# Substitutions in a minibinder against a Dendrobium HMA domain-containing protein

Target, an HMA domain-containing protein from Dendrobium: MKQKITIKVQTNCDKGLIRNTMHSISSFKGVESIAVEGEDKDHFIIIGDGIDLIKLTKSLRKKFGHADILTVEPIMNQNDEISALMNDEENLENGF

Starting binder: QSAARELNTIYAALLQIFLDLIDDEDDDEEIEKFVNMAQSAVEEIMKFFRGRALEISADDFYEGYKNDPAAFFEYLAELRIRAS

In silico complex, binder last:
């Protein structure tokens, strides 16, 4: 089942760290898309299927010192491809 | 309405609890073993909460664990028995 996961990290607005972290998350098995939201760019929005959320979030804690899983929402629309709804909207606002 | 949102919040809280339990472990092999067990436990607990009226928020759920972990897991075991 596809899921939309929101993870909040402690960041100091380090764009290099955020970019490196997005690359690391995208290499996890099952991750299909990733976006960064929030005023401080401290919310990671991850969409995928079969993602190891504990291992993923622990890896984020190593990078940022703190990471919390805020929400995990199942994607219930059978016609919704994760790339069709979320990726077209934007991964970083500036184009991926 | 809010019941589906509360279920999702409880699920996130359970993952957060297990994440806290393994937070000190740095060995990828041990983390992998723990994660496999944790995923199974979370699914079992979520089967219990699915379809039930929820009167507890995720904050109360996680706080219950932090305040008295033994009582929290005893509570989960009791809920699991009632679900079967």
């Amino acid at each position: 089942m596809k899921q939309k996961i929101t993870i909040k990290v402690q960041t100091n607005c380090d764009k290099g760290l955020i970019r490196n972290t997005m690359h690391s998350i995208s290499s996890f098995k099952g991750v299909e898309s990733i976006a960064v939201e929030g005023e401080d760019k401290d919310h990671f929005i991850i969409i995928g299927d079969g993602i190891d959320l504990i291992k993923l979030t622990k890896s984020l804690r190593k990078k940022f010192g703190h990471a919390d899983i805020l929400t995990v929402e199942p994607i219930m629309n059978q016609n919704d491809e994760i790339s069709a709804l979320m990726n077209d909207e934007e991964n970083l606002e500036n184009g991926f | 309405q809010s019941a589906a949102r509360e279920l999702n919040t409880i699920y996130a809280a359970l993952l957060q609890i297990f994440l806290d339990l393994i937070d000190d472990e740095d060995d990828d092999e041990e983390i992998e073993k723990f994660v496999n067990m944790a995923q199974s436990a979370v699914e079992e607990i979520m089967k219990f909460f699915r379809g039930r009226a929820l009167e507890i928020s995720a904050d109360d759920f996680y706080e219950g664990y932090k305040n008295d972990p033994a009582a929290f897991f005893e509570y989960l075991a009791e809920l699991r028995i009632r679900a079967s």

All structures and binding effects here are model predictions, not experimental findings.

## Ala12 to Arg

Grafting arginine in place of Ala12 onto the starting binder loosened its predicted grip on the target. Ala12, in the binder's first helix, had packed against Thr71 on a target strand. The variant had no reliable bound structure, perhaps because a long, charged side chain could not fit where a methyl group had sat.

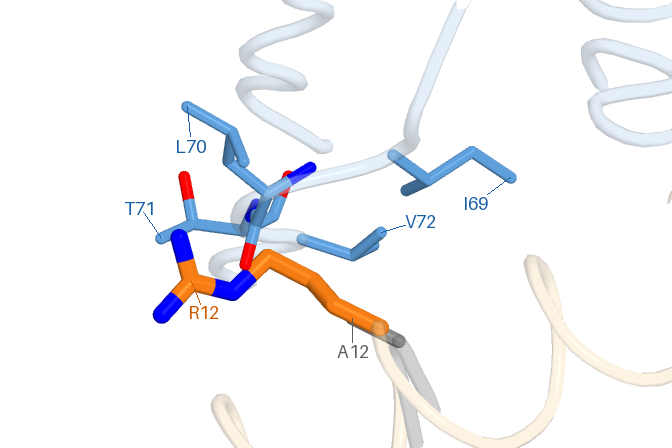
Arginine in place of Ala12, overlaid on the earlier pose near target residues Ile69 to Val72, with the old side chain gray, the new one orange and target residues blue. Dashes in these pictures mark polar contacts in a single prediction; the discussion ignores those that don't recur across predictions.

## Glu25 to Tyr

With tyrosine in place of Glu25, the binder was predicted to grip worse. This loop residue had hydrogen-bonded through its backbone to target Lys58. The variant could not be placed with confidence, and since tyrosine offers the same backbone atoms, that contact did not explain the loss.

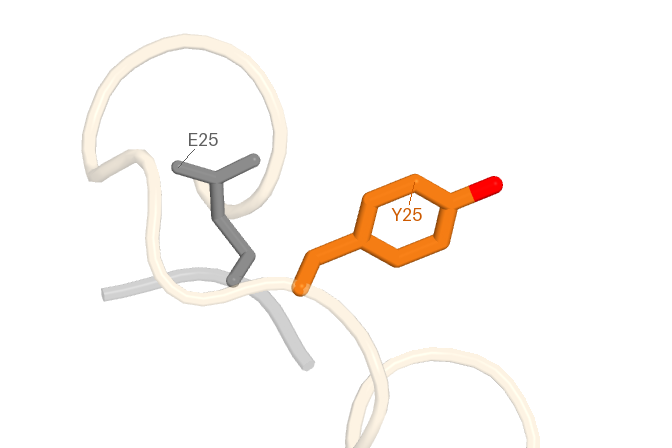
Tyrosine in place of Glu25, with no target residue near enough to draw.

## Ala12 to Gly, Gln39 to Arg

Introduced together, glycine in place of Ala12 and arginine in place of Gln39 were a large setback for predicted binding. No dependable pose emerged. Glycine removed the methyl group that had met target Thr71 and may have destabilized the helix. Gln39, in the second helix, had only grazed target Asp52, but its share of the loss could not be separated.

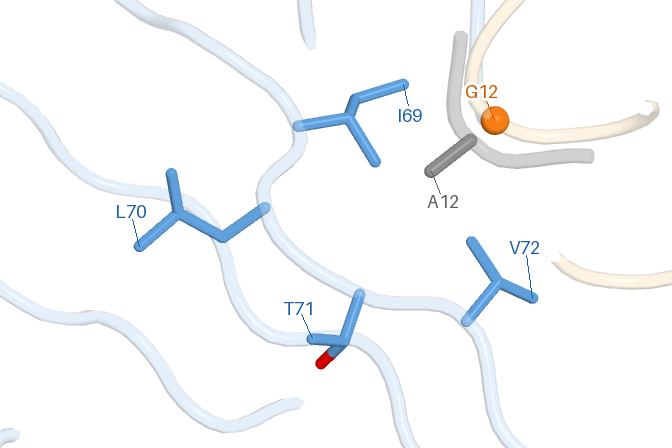
Glycine in place of Ala12, beside target Ile69, Leu70, Thr71 and Val72.

## Gln16 to Asn, Leu19 to Val

For asparagine in place of Gln16 and valine in place of Leu19, predicted binding improved relative to the running best. Asn16 gave up a hydrogen bond to target Asp68 but still packed there, kept the bond to the backbone of target Ile69, and added packing on that residue. Val19 retained leucine's contacts with Ile54, Thr57, Lys58 and Arg61 on the target helix.

Binder Ala12 also reached target Ile69, while binder Asp23 lost its salt bridge to target Arg61. The two shorter side chains may have let the first helix settle closer. Both were carried forward.

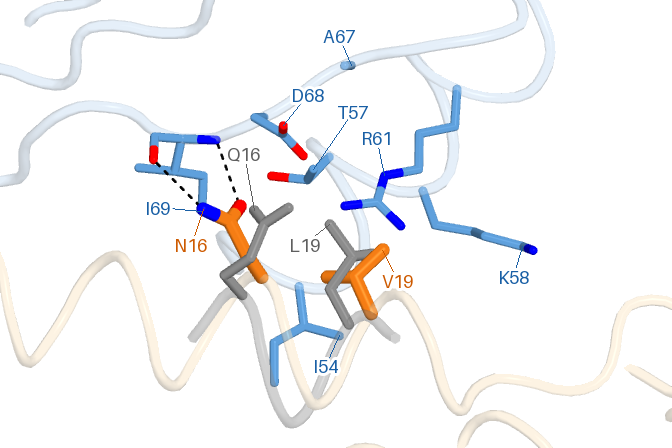
Asparagine in place of Gln16 and valine in place of Leu19, with target residues including Ile54, Lys58, Asp68 and Ile69.

## Val19 to Gln, Ile22 to Asp

When glutamine in place of Val19 and aspartate in place of Ile22 were applied, predicted binding went down sharply. The pose became uncertain. Val19 had nestled against the target helix and Ile22 against target Lys58, so the polar replacements probably spoiled a nonpolar patch covering Ile54 and the lysine's hydrocarbon stem.

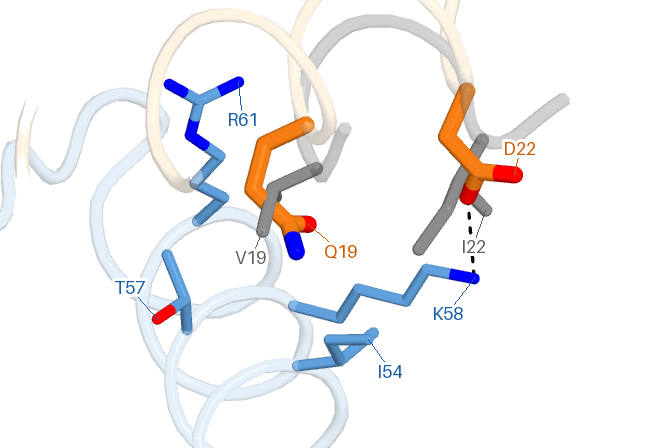
Glutamine in place of Val19 and aspartate in place of Ile22, near target Ile54, Thr57, Lys58 and Arg61.

## Asn8 to Trp, Ala12 to Ser, Leu15 to Ile

Once tryptophan in place of Asn8, serine in place of Ala12 and isoleucine in place of Leu15 were introduced, predicted binding weakened. Trp8 kept the contact with target Val72 and added Met1 and Pro74. Ser12 traded packing on target Ile69 and Thr71 for a hydrogen bond to the Val72 backbone, and Ile15 still met target Leu53, Ile54 and Ile69.

Binder Tyr11 gained target Leu53, but binder Asn16 stopped packing on target Asp68. The new contacts may not have repaid the looser fit along the strand.

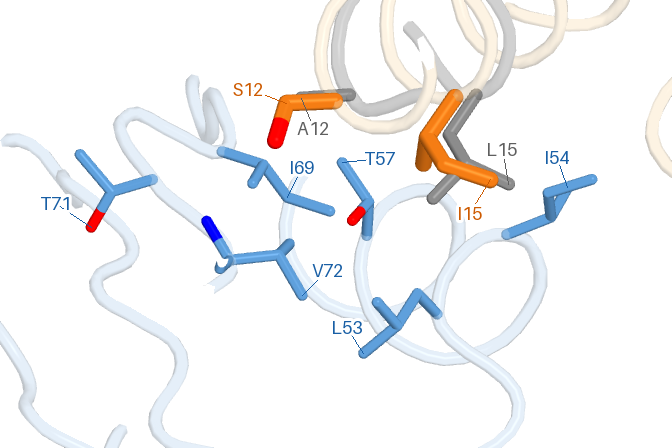
Serine in place of Ala12 and isoleucine in place of Leu15, with the old binder overlaid on the new pose near target Leu53, Ile54, Ile69, Thr71 and Val72.

## Asp20 to Glu, Glu32 to Pro, Val35 to Ala

Grafting glutamate in place of Asp20, proline in place of Glu32 and alanine in place of Val35 onto the running best loosened its modelled grip. The salt bridges from position 20 to target Arg61 and from position 32 to target Lys55 both disappeared. Ala35 touched target Ile54 but no longer Lys55. These losses, and possibly proline's strain on the second helix, seemed to outweigh new packing by binder Asn8 and Ala12 on the target strand.

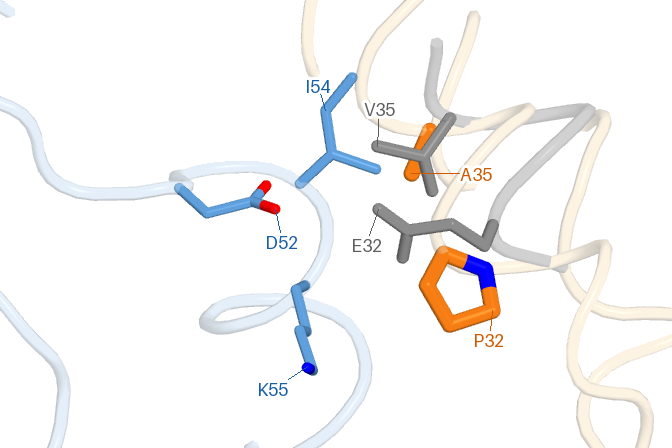
Proline in place of Glu32 and alanine in place of Val35, near target Asp52, Ile54 and Lys55.

## Tyr11 to Trp, Leu15 to Phe, Tyr62 to Val

With tryptophan in place of Tyr11, phenylalanine in place of Leu15 and valine in place of Tyr62, the binder was predicted to grip far worse. No trustworthy complex was obtained. Larger rings may have crowded target Val72, where Tyr11 had rested, and the Leu53, Ile54 and Ile69 patch beneath binder Leu15. Tyr62, in the third helix, had only brushed target Asp68, though it could have supported the binder's fold.

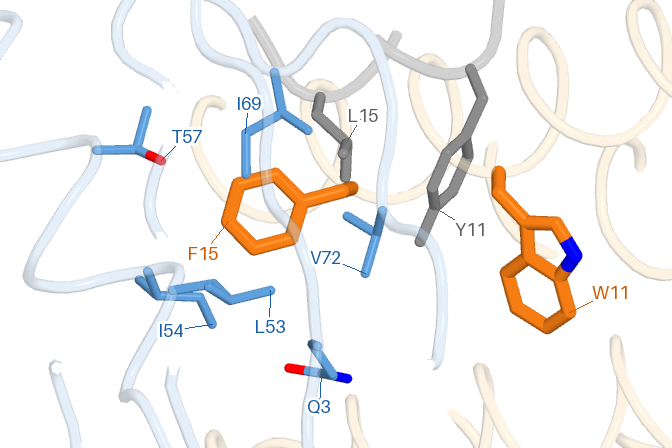
Tryptophan in place of Tyr11 and phenylalanine in place of Leu15, near target Leu53, Ile54, Ile69 and Val72.

## Glu44 to Asp

Introduced into the binder, aspartate in place of Glu44 was an improvement for predicted binding. Neither side chain at this second-helix position made lasting contact with the target, so the interface offered no explanation. Asp44 was carried forward.

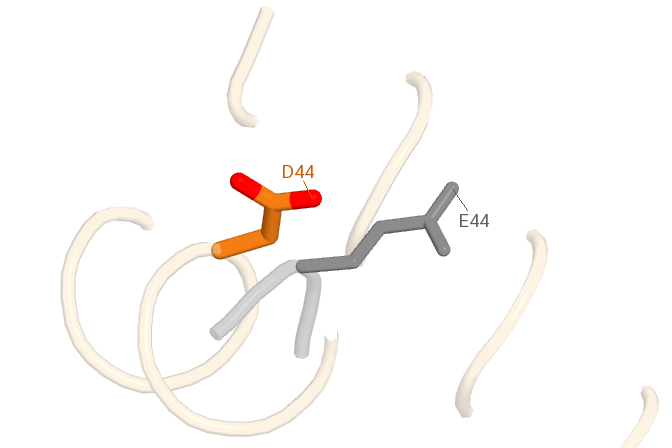
Aspartate in place of Glu44, with no target residue within drawing range.

## Thr9 to Ile, Tyr11 to His, Asp23 to Glu

For isoleucine in place of Thr9, histidine in place of Tyr11 and glutamate in place of Asp23, predicted binding improved greatly relative to the running best. Ile9, like threonine, only skimmed target Leu70 and Thr71, and His11 kept a ring against target Val72. Glu23 preserved the backbone hydrogen bond to target Lys58 and restored the salt bridge to Arg61. Binder Ile22 exchanged its own backbone bond to that lysine for packing.

Glutamate's extra reach was a plausible contributor, although no variant isolated it. All three substitutions were carried forward.

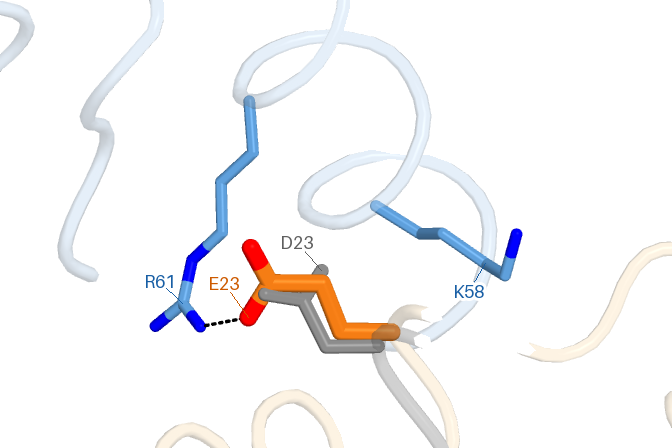
Glutamate in place of Asp23, with the old binder overlaid on the new pose beside target Lys58 and Arg61.

## Ile22 to Val, Asp59 to Glu, Asp68 to Gly

When valine in place of Ile22, glutamate in place of Asp59 and glycine in place of the binder's Asp68 were applied, predicted binding fell steeply. Val22 still packed on target Lys58. Binder positions 59, in the third helix, and 68, in a loop, had no stable target contact before or after. The contacts did not account for so large a drop.

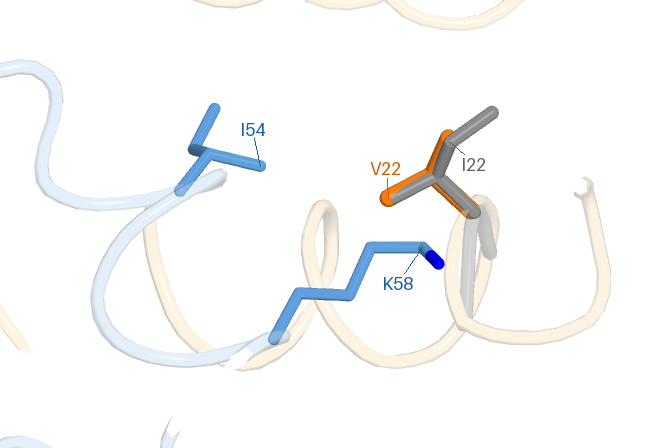
Valine in place of Ile22, near target Ile54 and Lys58.

## Ala12 to Pro, Val19 to Lys

Once proline in place of Ala12 and lysine in place of Val19 were introduced, predicted binding weakened greatly. The variant lacked a convincing pose. Proline probably distorted the helix where Ala12 had lain against target Ile69, Leu70 and Thr71. Lysine put a positive charge where valine had packed on target Lys58 and Arg61, so either change could have sufficed.

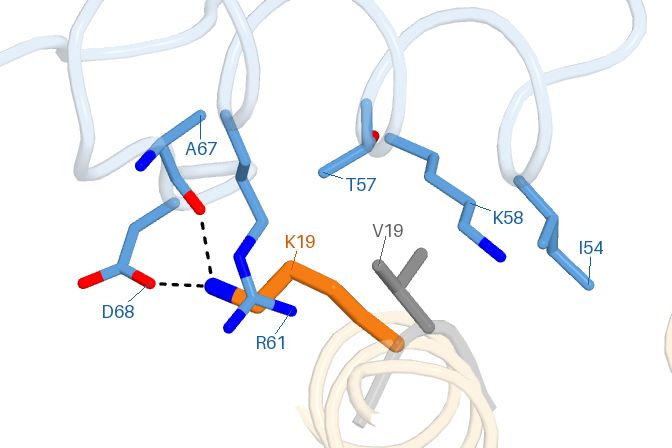
Lysine in place of Val19, with target residues including Ile54, Thr57, Lys58 and Arg61.

## Gly64 to Arg

Grafting arginine in place of Gly64 onto the running best loosened its predicted grip. This third-helix position formed no persistent target contact in either form. Binder Asn16 did lose its packing on target Asp68, suggesting an indirect shift at the interface.

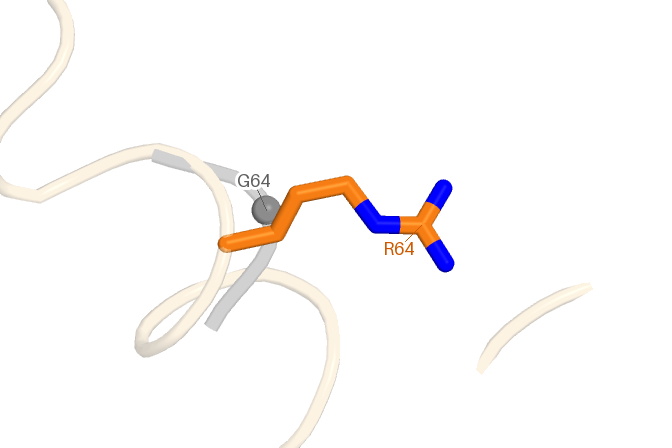
Arginine in place of Gly64, with no target residue close enough to show.

## His11 to Glu, Val35 to Gly, Ala41 to Met

With glutamate in place of His11, glycine in place of Val35 and methionine in place of Ala41, the binder was predicted to grip far worse. Glu11 still met target Val72, now setting a charge beside a nonpolar residue. Gly35 lost valine's packing on target Ile54 and Lys55, probably leaving a gap, while position 41 remained off the interface. A new hydrogen bond from binder Gln39 to the backbone of target Ile51 apparently did not compensate.

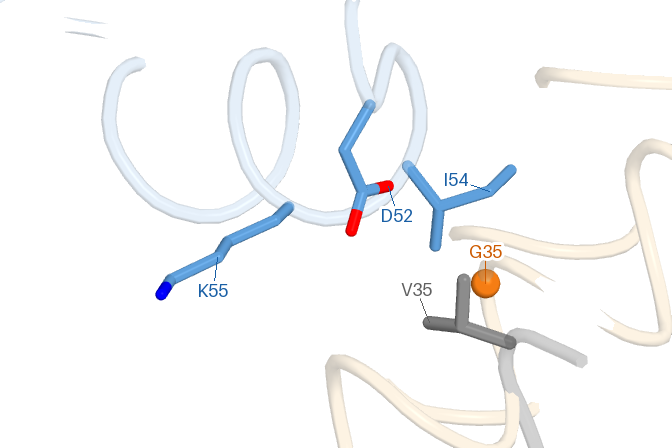
Glycine in place of Val35, near target Asp52, Ile54 and Lys55.

## Ile22 to Val

Introduced alone, valine in place of Ile22 was a setback for predicted binding. It still packed on target Lys58, but with one carbon fewer it probably covered less of the lysine's stem. The milder loss suggested that the substitutions at binder positions 59 and 68 had added to the earlier drop.

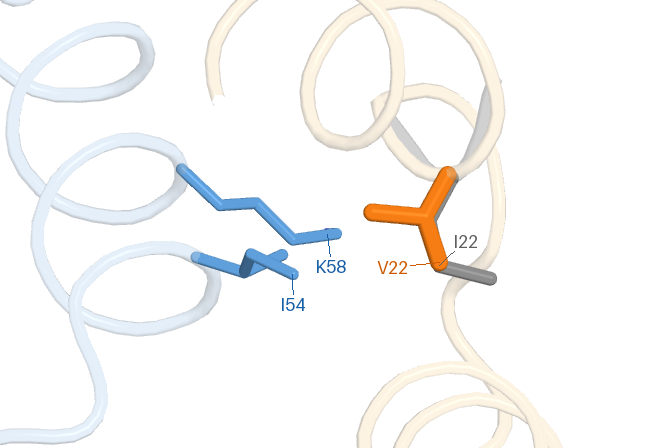
Valine in place of Ile22, beside target Ile54 and Lys58.

## Ile17 to Ala, Asp24 to Glu, Asn36 to Arg

For alanine in place of Ile17, glutamate in place of Asp24 and arginine in place of Asn36, predicted binding weakened relative to the running best. These positions, in the first helix, a loop and the second helix respectively, did not consistently touch the target before or after, leaving the cause unclear.

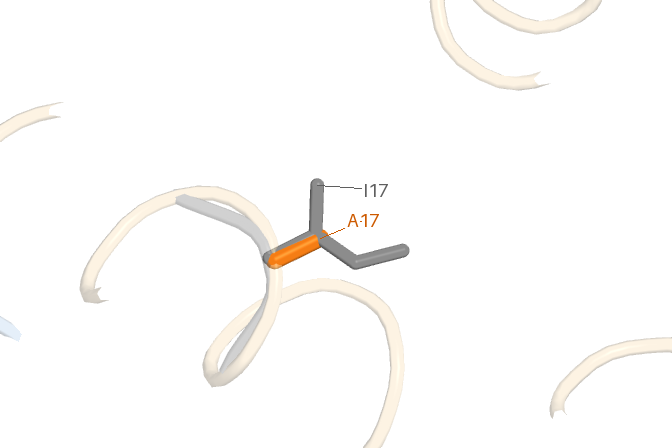
Alanine in place of Ile17, with no target residue near enough to appear.

## Ile22 to Glu

When glutamate in place of Ile22 was applied, predicted binding went down sharply. Glu22 formed a salt bridge with target Lys58, yet that lysine lost its packing against binder Val19 and its hydrogen bonds to the backbones of binder Glu23 and Glu25. The new charge may have drawn it out of a better arrangement.

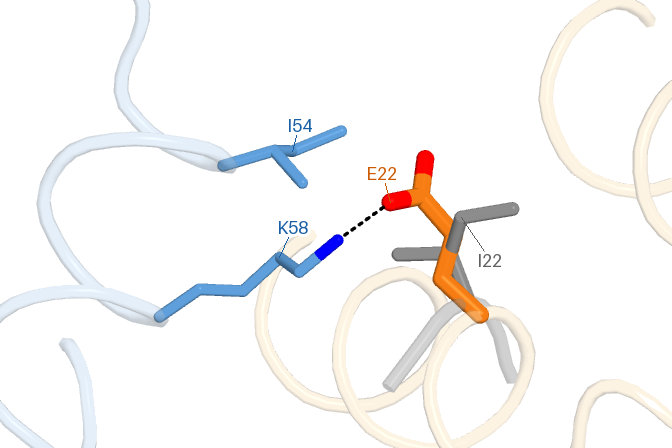
Glutamate in place of Ile22, near target Ile54 and Lys58.

## The overall best design

The best design carried Ile9, His11, Asn16, Val19, Glu23 and Asp44. It had a confidently modelled interface and was predicted to bind far better than the starting binder.

Final binder: QSAARELNIIHAALLNIFVDLIEDEDDDEEIEKFVNMAQSAVEDIMKFFRGRALEISADDFYEGYKNDPAAFFEYLAELRIRAS

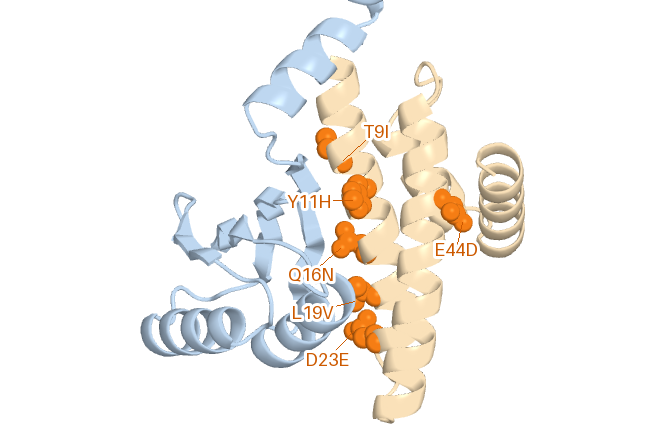
The final complex, with the target pale blue, the binder pale orange and side chains that differ from the start as orange spheres.

## What this target wants from a binder

The predictions favored a first helix fitted closely against both the target's strand and its helix. Along the strand, binder Asn8 and His11 met target Val72, a small Ala12 lay against Ile69 to Thr71, and binder Asn16 hydrogen-bonded to the target's Ile69 backbone. Nonpolar binder residues Leu15, Phe18, Val19 and Val35 surrounded target Ile54.

The two basic residues on this stretch of target helix suited different partners. Target Arg61 paired with the acids at binder positions 20 and 23. Target Lys58 fared best with packing from binder Val19, Ile22 and Ile31, plus backbone hydrogen bonds from Glu23 and Glu25.

The predictions argued against shortening Ile22 or making it acidic, and against arginine at position 12. Less certainly, because they came in combinations, they disfavored other replacements of Ala12, polar residues at 19, bulkier rings at 11 and 15, and smaller residues at 35. Positions away from the interface also changed predicted binding, so they could not be treated as free to vary.